Designing a minibinder for a RES superfamily protein from Neolewinella

A tyrosine sits in a loop just past a short helix, followed by two glycines and an arginine. It is the landmark of this site on the target, a RES superfamily protein from Neolewinella. All structures and binding effects here are model predictions, and experiments might show something different.

The target sequence is: MLVYRIAKKQYIRDLSGTGAKLYGGRWNPKGYAMLYTSENKSLAALEVLVHLSPGTVPDDLIIATLRLPDGEVSDYEGEALSTANPDPPTHRFFAEAGKAWLDSRACLAWKVPSVLIPGEHNILINPSHHTADQIQLEALEPFTFDERFFIW

The 90-residue starting binder is: QKILTLEELVEMIDKAIDEGPEGEKLVEEAINLVEDKDQKKMLKKLLKYHIAYKEGKISEEELEKKDFKIFQDVFPGDIPMSVEEYLKSR

Backbone model:
Amino acid sequence: MLVYRIAKKQYIRDLSGTGAKLYGGRWNPKGYAMLYTSENKSLAALEVLVHLSPGTVPDDLIIATLRLPDGEVSDYEGEALSTANPDPPTHRFFAEAGKAWLDSRACLAWKVPSVLIPGEHNILINPSHHTADQIQLEALEPFTFDERFFIW
Amino acid sequence: QKILTLEELVEMIDKAIDEGPEGEKLVEEAINLVEDKDQKKMLKKLLKYHIAYKEGKISEEELEKKDFKIFQDVFPGDIPMSVEEYLKSR
């Protein structure tokens, strides 16, 4: 399975999930390493785009193509993320679900719904899983957002 | 090994608040040994804001917001949440 990640050049080869460990993410509490990737390149780009600081666009972004070992992906089957849910779960709920998934060590990767694009998925990776050293870095390509995304 | 990990350097910055000016000096010296210019600049910003917090110049919430944005700028795809979501989650 191929998954995609965008990061700054100096960190693109670092698959440790340290950034998410230091501050937490939507699916992991602080102190728990998680590597966030996307099922396609366009979703990976959107995930970066929505969190860029106004007036600051990195000029050193790289898009990585990672190959995951076969049979190591499980699906998220919990509460829906969409606004169609009249009482959506809190951020703490999703972070605790991610902690439980990390602690289980059942699979290398976890397919979770994107909050940005309904029907698309991000692929979360447990860096502590025993198959994590089987992830292959297949490609690294320079990435630049089109300047029209930032014309105000 | 001479080069500390990013996690180790962040932990040293956190400790500098508790250890006073001598701790701040040690952390600053460790940051100056970092070879990556962008990582060094980031760590200097973190230390500056942590000192400002210790001196009462910024609030705890303001420190958390600044720290979060510094890390998100370094790891733009690895921390997929807004600063507003982060502040609500704490």

The starting binder cannot be placed on the target with confidence. It serves as the running best until a candidate improves on it.

1. Does the phenylalanine 68 to lysine variant retain less affinity for the target than the running best? No, it is predicted to hold more, and it becomes the running best. The binder now has a defined placement, with Lys68, in its fourth helix, resting against target Tyr23. Lysine's long hydrocarbon stem can lie along an aromatic ring, but with no reliable earlier structure to compare, the cause of the gain is unclear.

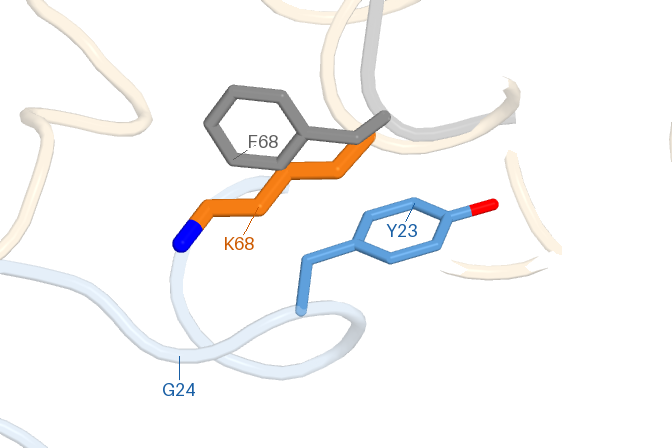
Phenylalanine 68 to lysine near target Tyr23 and Gly24, with the old side chain gray, the new one orange and target residues blue. These views use one predicted model apiece and draw its polar contacts as dashes; some don't hold up in repeat predictions, and the text doesn't count them.

2. Would leucine 6 to aspartate, together with glutamate 7 to tryptophan, leave the binder binding any differently? No, essentially no differently in the model, so neither is kept. Both original residues, in the first helix, lie against target Leu22. Trp7 preserves that contact, while Asp6 only grazes target Tyr11. The larger ring may offset the lost leucine, or both positions may matter little.

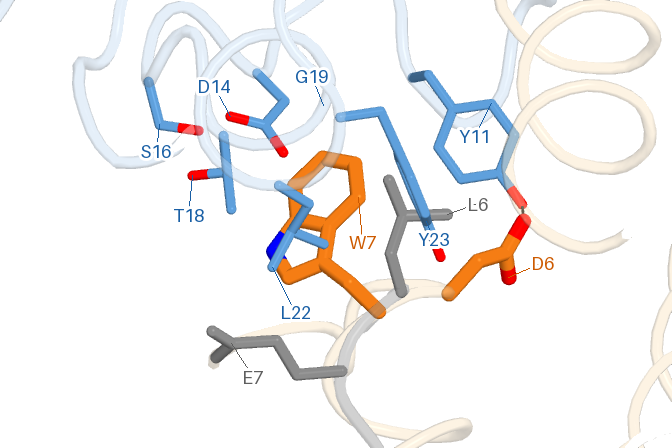
Leucine 6 to aspartate and glutamate 7 to tryptophan, with target residues including Tyr11, Leu22 and Tyr23.

3. How does lysine 69 to glutamine change affinity? It probably leaves it unchanged, by prediction, and the running best stands. Lys69, in the fourth helix, hydrogen bonds to target Ser53 and the backbone of His51, whereas Gln69 merely brushes Thr56. Other contacts are traded too: binder Asp14 gains a salt bridge with target Lys30, and binder Met81 leaves target His51. The lysine's bonds seem replaceable.

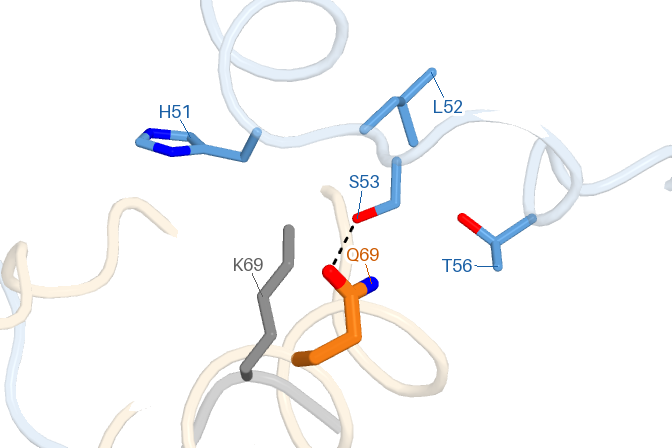
Lysine 69 to glutamine beside target His51, Leu52, Ser53 and Thr56.

4. What happens to affinity when glutamate 7 to glutamine is introduced? Predicted affinity holds steady, and the substitution is dropped. Glu7 rests on target Leu22, while Gln7 just reaches Thr18, which binder Leu6 now also contacts. A negative charge appears unnecessary at this point on the first helix.

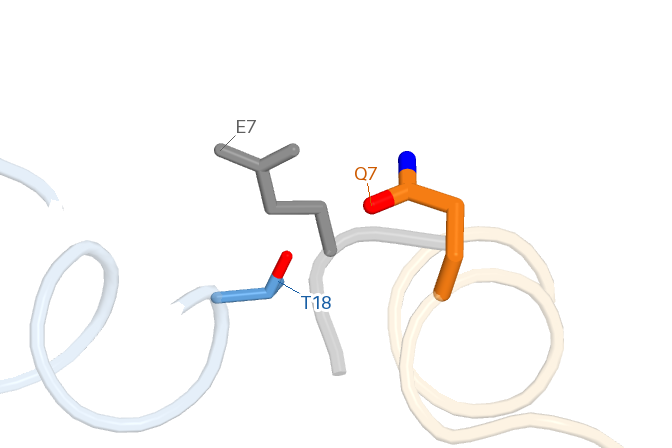
Glutamate 7 to glutamine near target Thr18, with the old binder laid onto the new pose.

5. Does the aspartate 78 to serine variant retain less affinity than the running best? Yes, it is predicted to retain far less, and it is discarded. Asp78, in the loop after the binder's fourth helix, forms a salt bridge with Arg5 on a target strand. Serine is shorter and uncharged, and with it the binder has no dependable placement. This suggests that the charge pair anchors the complex.

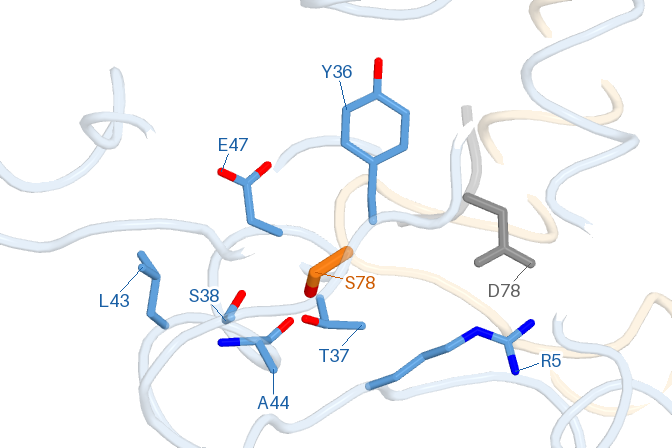
Aspartate 78 to serine, laid onto the earlier design's pose, with target residues including Arg5, Tyr36 and Glu47.

6. Would leucine 46 to methionine, with histidine 50 to glutamine, make the binder bind any differently? Yes, more strongly in the model, and both are carried forward. Neither original residue, in the third helix, touches the target consistently. Gln50 still does not, but Met46 reaches target Tyr23, while binder Lys68 loosens its hold on that ring. Binder Asp36 also gains a hydrogen bond to target Tyr11. Flexible, nonpolar methionine plausibly suits the tyrosine, though the two substitutions cannot be credited separately.

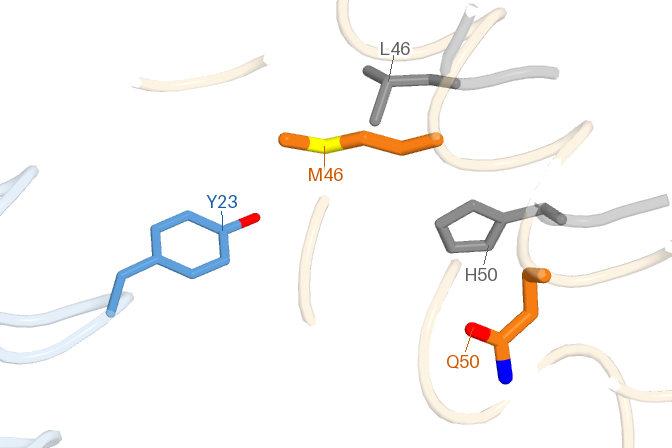
Leucine 46 to methionine and histidine 50 to glutamine, with target Tyr23.

7. How does proline 76 to alanine, combined with aspartate 78 to glutamate, change affinity? It is predicted to lower it sharply, so the running best stays. In the binder's loop, Pro76 lies against target Val48 and Asp78 pairs with target Arg5, but the variant cannot be positioned reliably. Glutamate keeps the charge and adds a carbon, which may spoil the geometry. Alanine's smaller surface could equally be responsible.

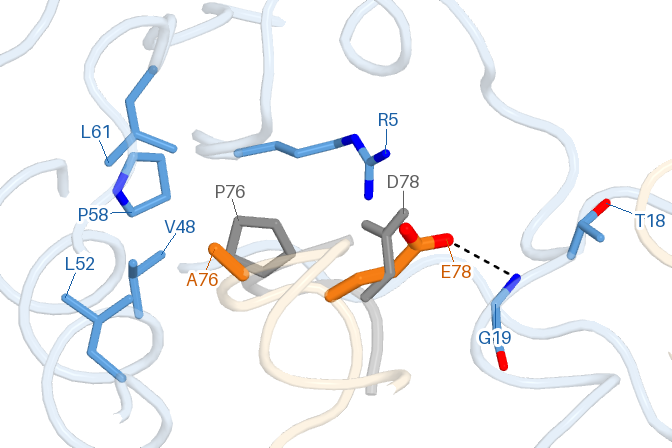
Proline 76 to alanine and aspartate 78 to glutamate, with target residues including Arg5, Val48 and Leu61.

8. What happens to affinity when glutamate 64 to serine is introduced? Computed affinity falls, and Glu64 is retained. Neither residue makes lasting contact with the target, so the contacts do not explain the loss. Serine might weaken the fourth helix, since it favors helices less than glutamate does.

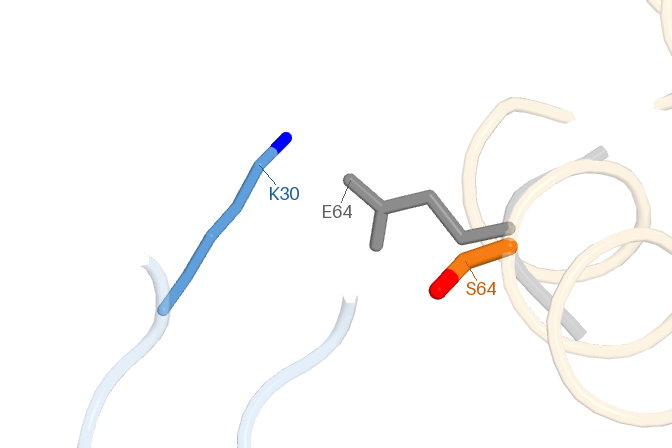
Glutamate 64 to serine, with target Lys30.

9. Does the variant with aspartate 78 to tyrosine and methionine 81 to tyrosine retain less affinity? Yes, far less by prediction, and it is set aside. In the running best, Asp78 pairs with target Arg5, while Met81, in the same loop, lies against target Val50 and His51 and hydrogen bonds through its backbone to Arg26. With two bulky rings there, no trustworthy placement emerges. Losing the salt bridge is a likely cause, though Tyr81 may contribute.

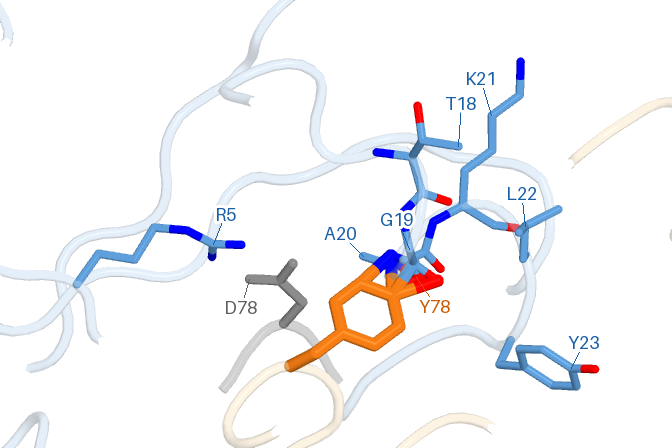
Aspartate 78 to tyrosine, with target residues including Arg5, Gly19 and Tyr23.

10. Would lysine 68 to phenylalanine, restoring the original residue, leave the binder binding any differently? Yes, it is predicted to bind more strongly and becomes the running best. Lys68 by now only skims target Tyr23, whereas Phe68 packs against it. The binder's loop also resettles, with Pro76 moving from target Val48 to Lys8 and the backbone of Pro80 bonding to target Arg26. Lysine wins at this position in the first candidate, so the preference seems to depend on context, presumably the arrival of Met46 and Gln50.

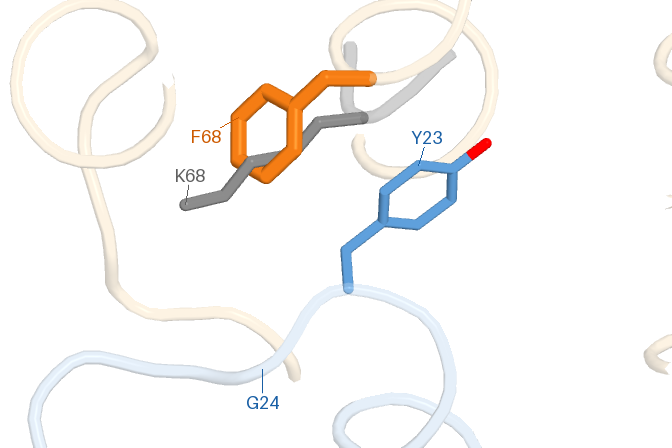
Lysine 68 to phenylalanine near target Tyr23 and Gly24.

11. How does glutamate 85 to glutamine change affinity? It probably lowers it, according to the model, so Glu85 stays. This residue in the fifth helix forms a salt bridge with target Arg26. Glutamine, similar in size but neutral, makes only a faint contact with target Tyr23, and binder Pro80 loses its bond to Arg26 as well. New packing elsewhere apparently cannot replace the charge pair.

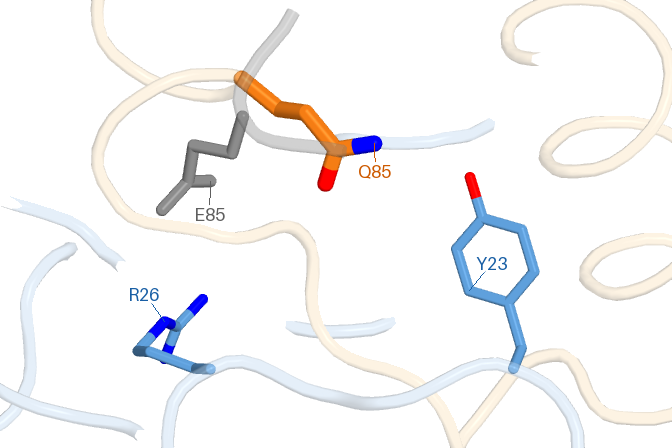
Glutamate 85 to glutamine near target Tyr23 and Arg26.

12. What happens to affinity when proline 76 to valine is introduced? Predicted affinity rises, and Val76 is carried forward. Pro76 rests on target Lys8 alone, while valine also reaches Val48 and Leu61. Its branched, nonpolar side chain likely fills this hydrophobic patch better, and binder Asp78 now also lies against target Gly19.

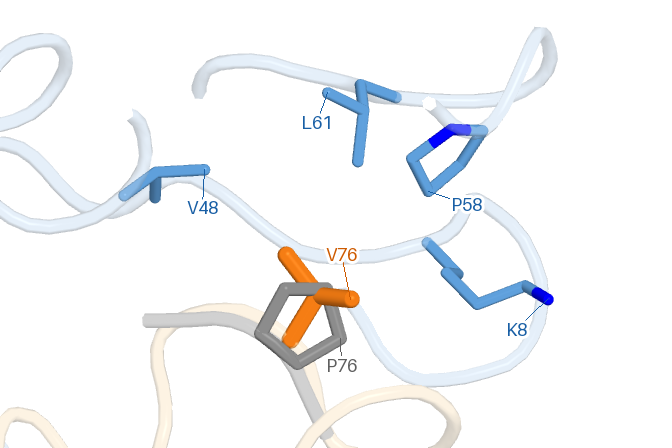
Proline 76 to valine among target Lys8, Val48, Pro58 and Leu61.

13. Does the phenylalanine 71 to leucine variant retain less affinity? No, it is predicted to retain about the same, and the running best stands. From the fourth helix, both side chains press against target Leu22 and Tyr23, with some reshuffling of neighboring contacts. The position seems to need nonpolar surface but no aromatic ring.

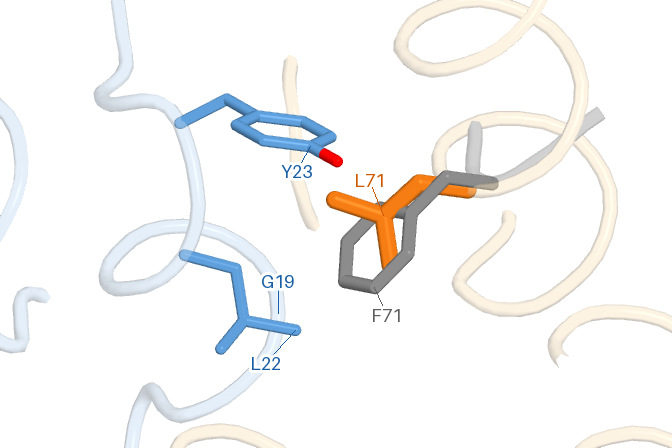
Phenylalanine 71 to leucine near target Gly19, Leu22 and Tyr23.

14. Would isoleucine 13 to valine, aspartate 67 to serine, phenylalanine 71 to valine and tyrosine 86 to phenylalanine together alter binding? Yes, modelled binding is stronger, and all four are kept. Position 13, in the first helix, has no persistent target contact either way. Ser67 sits against target Tyr23, which Asp67 only grazes. Val71 maintains the contacts with target Leu22 and Tyr23, and Phe86 maintains the one with Tyr23. Binder Asp14 gains a hydrogen bond to that tyrosine, although Val76 slips off target Val48. Smaller side chains may let the helices close around the ring, but no single substitution can claim the gain.

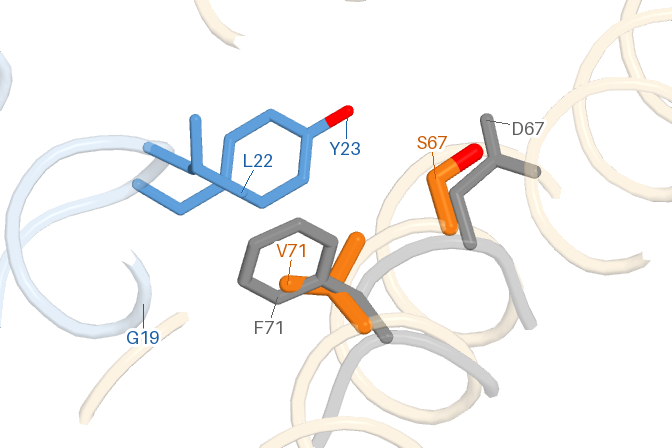
Aspartate 67 to serine and phenylalanine 71 to valine near target Gly19, Leu22 and Tyr23.

15. How does aspartate 78 to lysine change affinity? It is predicted to lower it greatly, and Asp78 stays. The salt bridge gives way to a positive charge close to target Arg5. Lys78 does hydrogen bond to the backbone of target Tyr11 and Asp14, but binder Asp14 and Met46 lose target Tyr23, and binder Val76 loses target Leu61. Repulsion probably compounds the loss of the anchor.

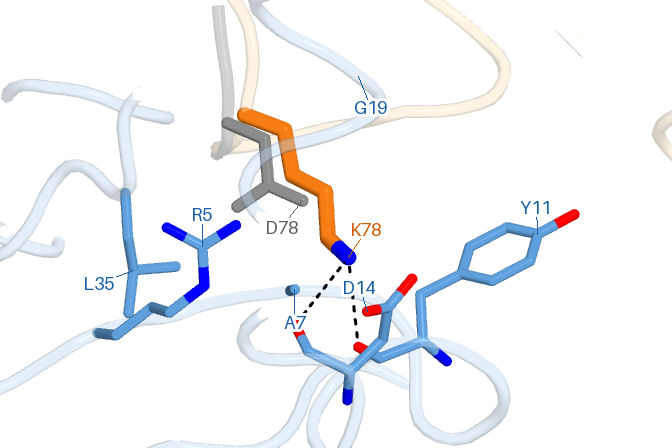
Aspartate 78 to lysine, with target residues including Arg5, Tyr11 and Asp14.

The best design overall is candidate 14, with a confidently modelled interface and far stronger predicted binding than the start. It carries Val13, Met46, Gln50, Ser67, Val71, Val76 and Phe86.

Its sequence is: QKILTLEELVEMVDKAIDEGPEGEKLVEEAINLVEDKDQKKMLKKMLKYQIAYKEGKISEEELEKKSFKIVQDVFVGDIPMSVEEFLKSR

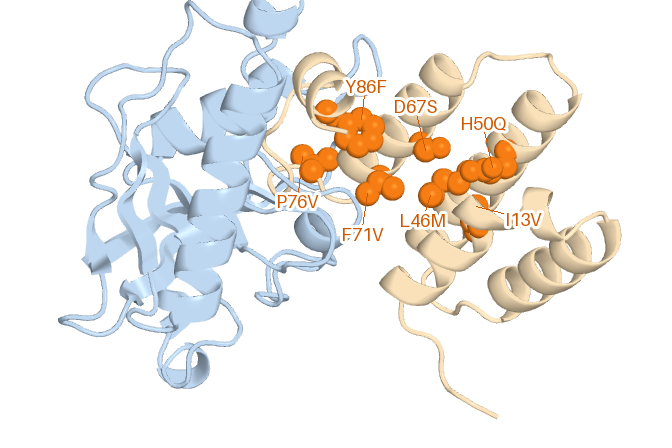
The final complex, with the target pale blue, the binder pale orange and side chains that differ from the start as orange spheres.

The predictions favor a binder that offers an acid to each of two target arginines: aspartate at 78 for Arg5 and glutamate at 85 for Arg26. They also favor a largely nonpolar cradle for target Leu22 and Tyr23, built from binder Val10, Met46, Phe68, Val71, Phe75 and Phe86, with small Ser67 alongside and Asp14 supplying a hydrogen bond. Position 71 accepts nonpolar side chains of several sizes, and valine suits position 76, against target Lys8 and Leu61. Positions 6, 7 and 69 appear tolerant of the changes tried. The predictions argue against neutralizing Glu85, against serine at 64 and, above all, against replacing Asp78, since every candidate without it fares far worse.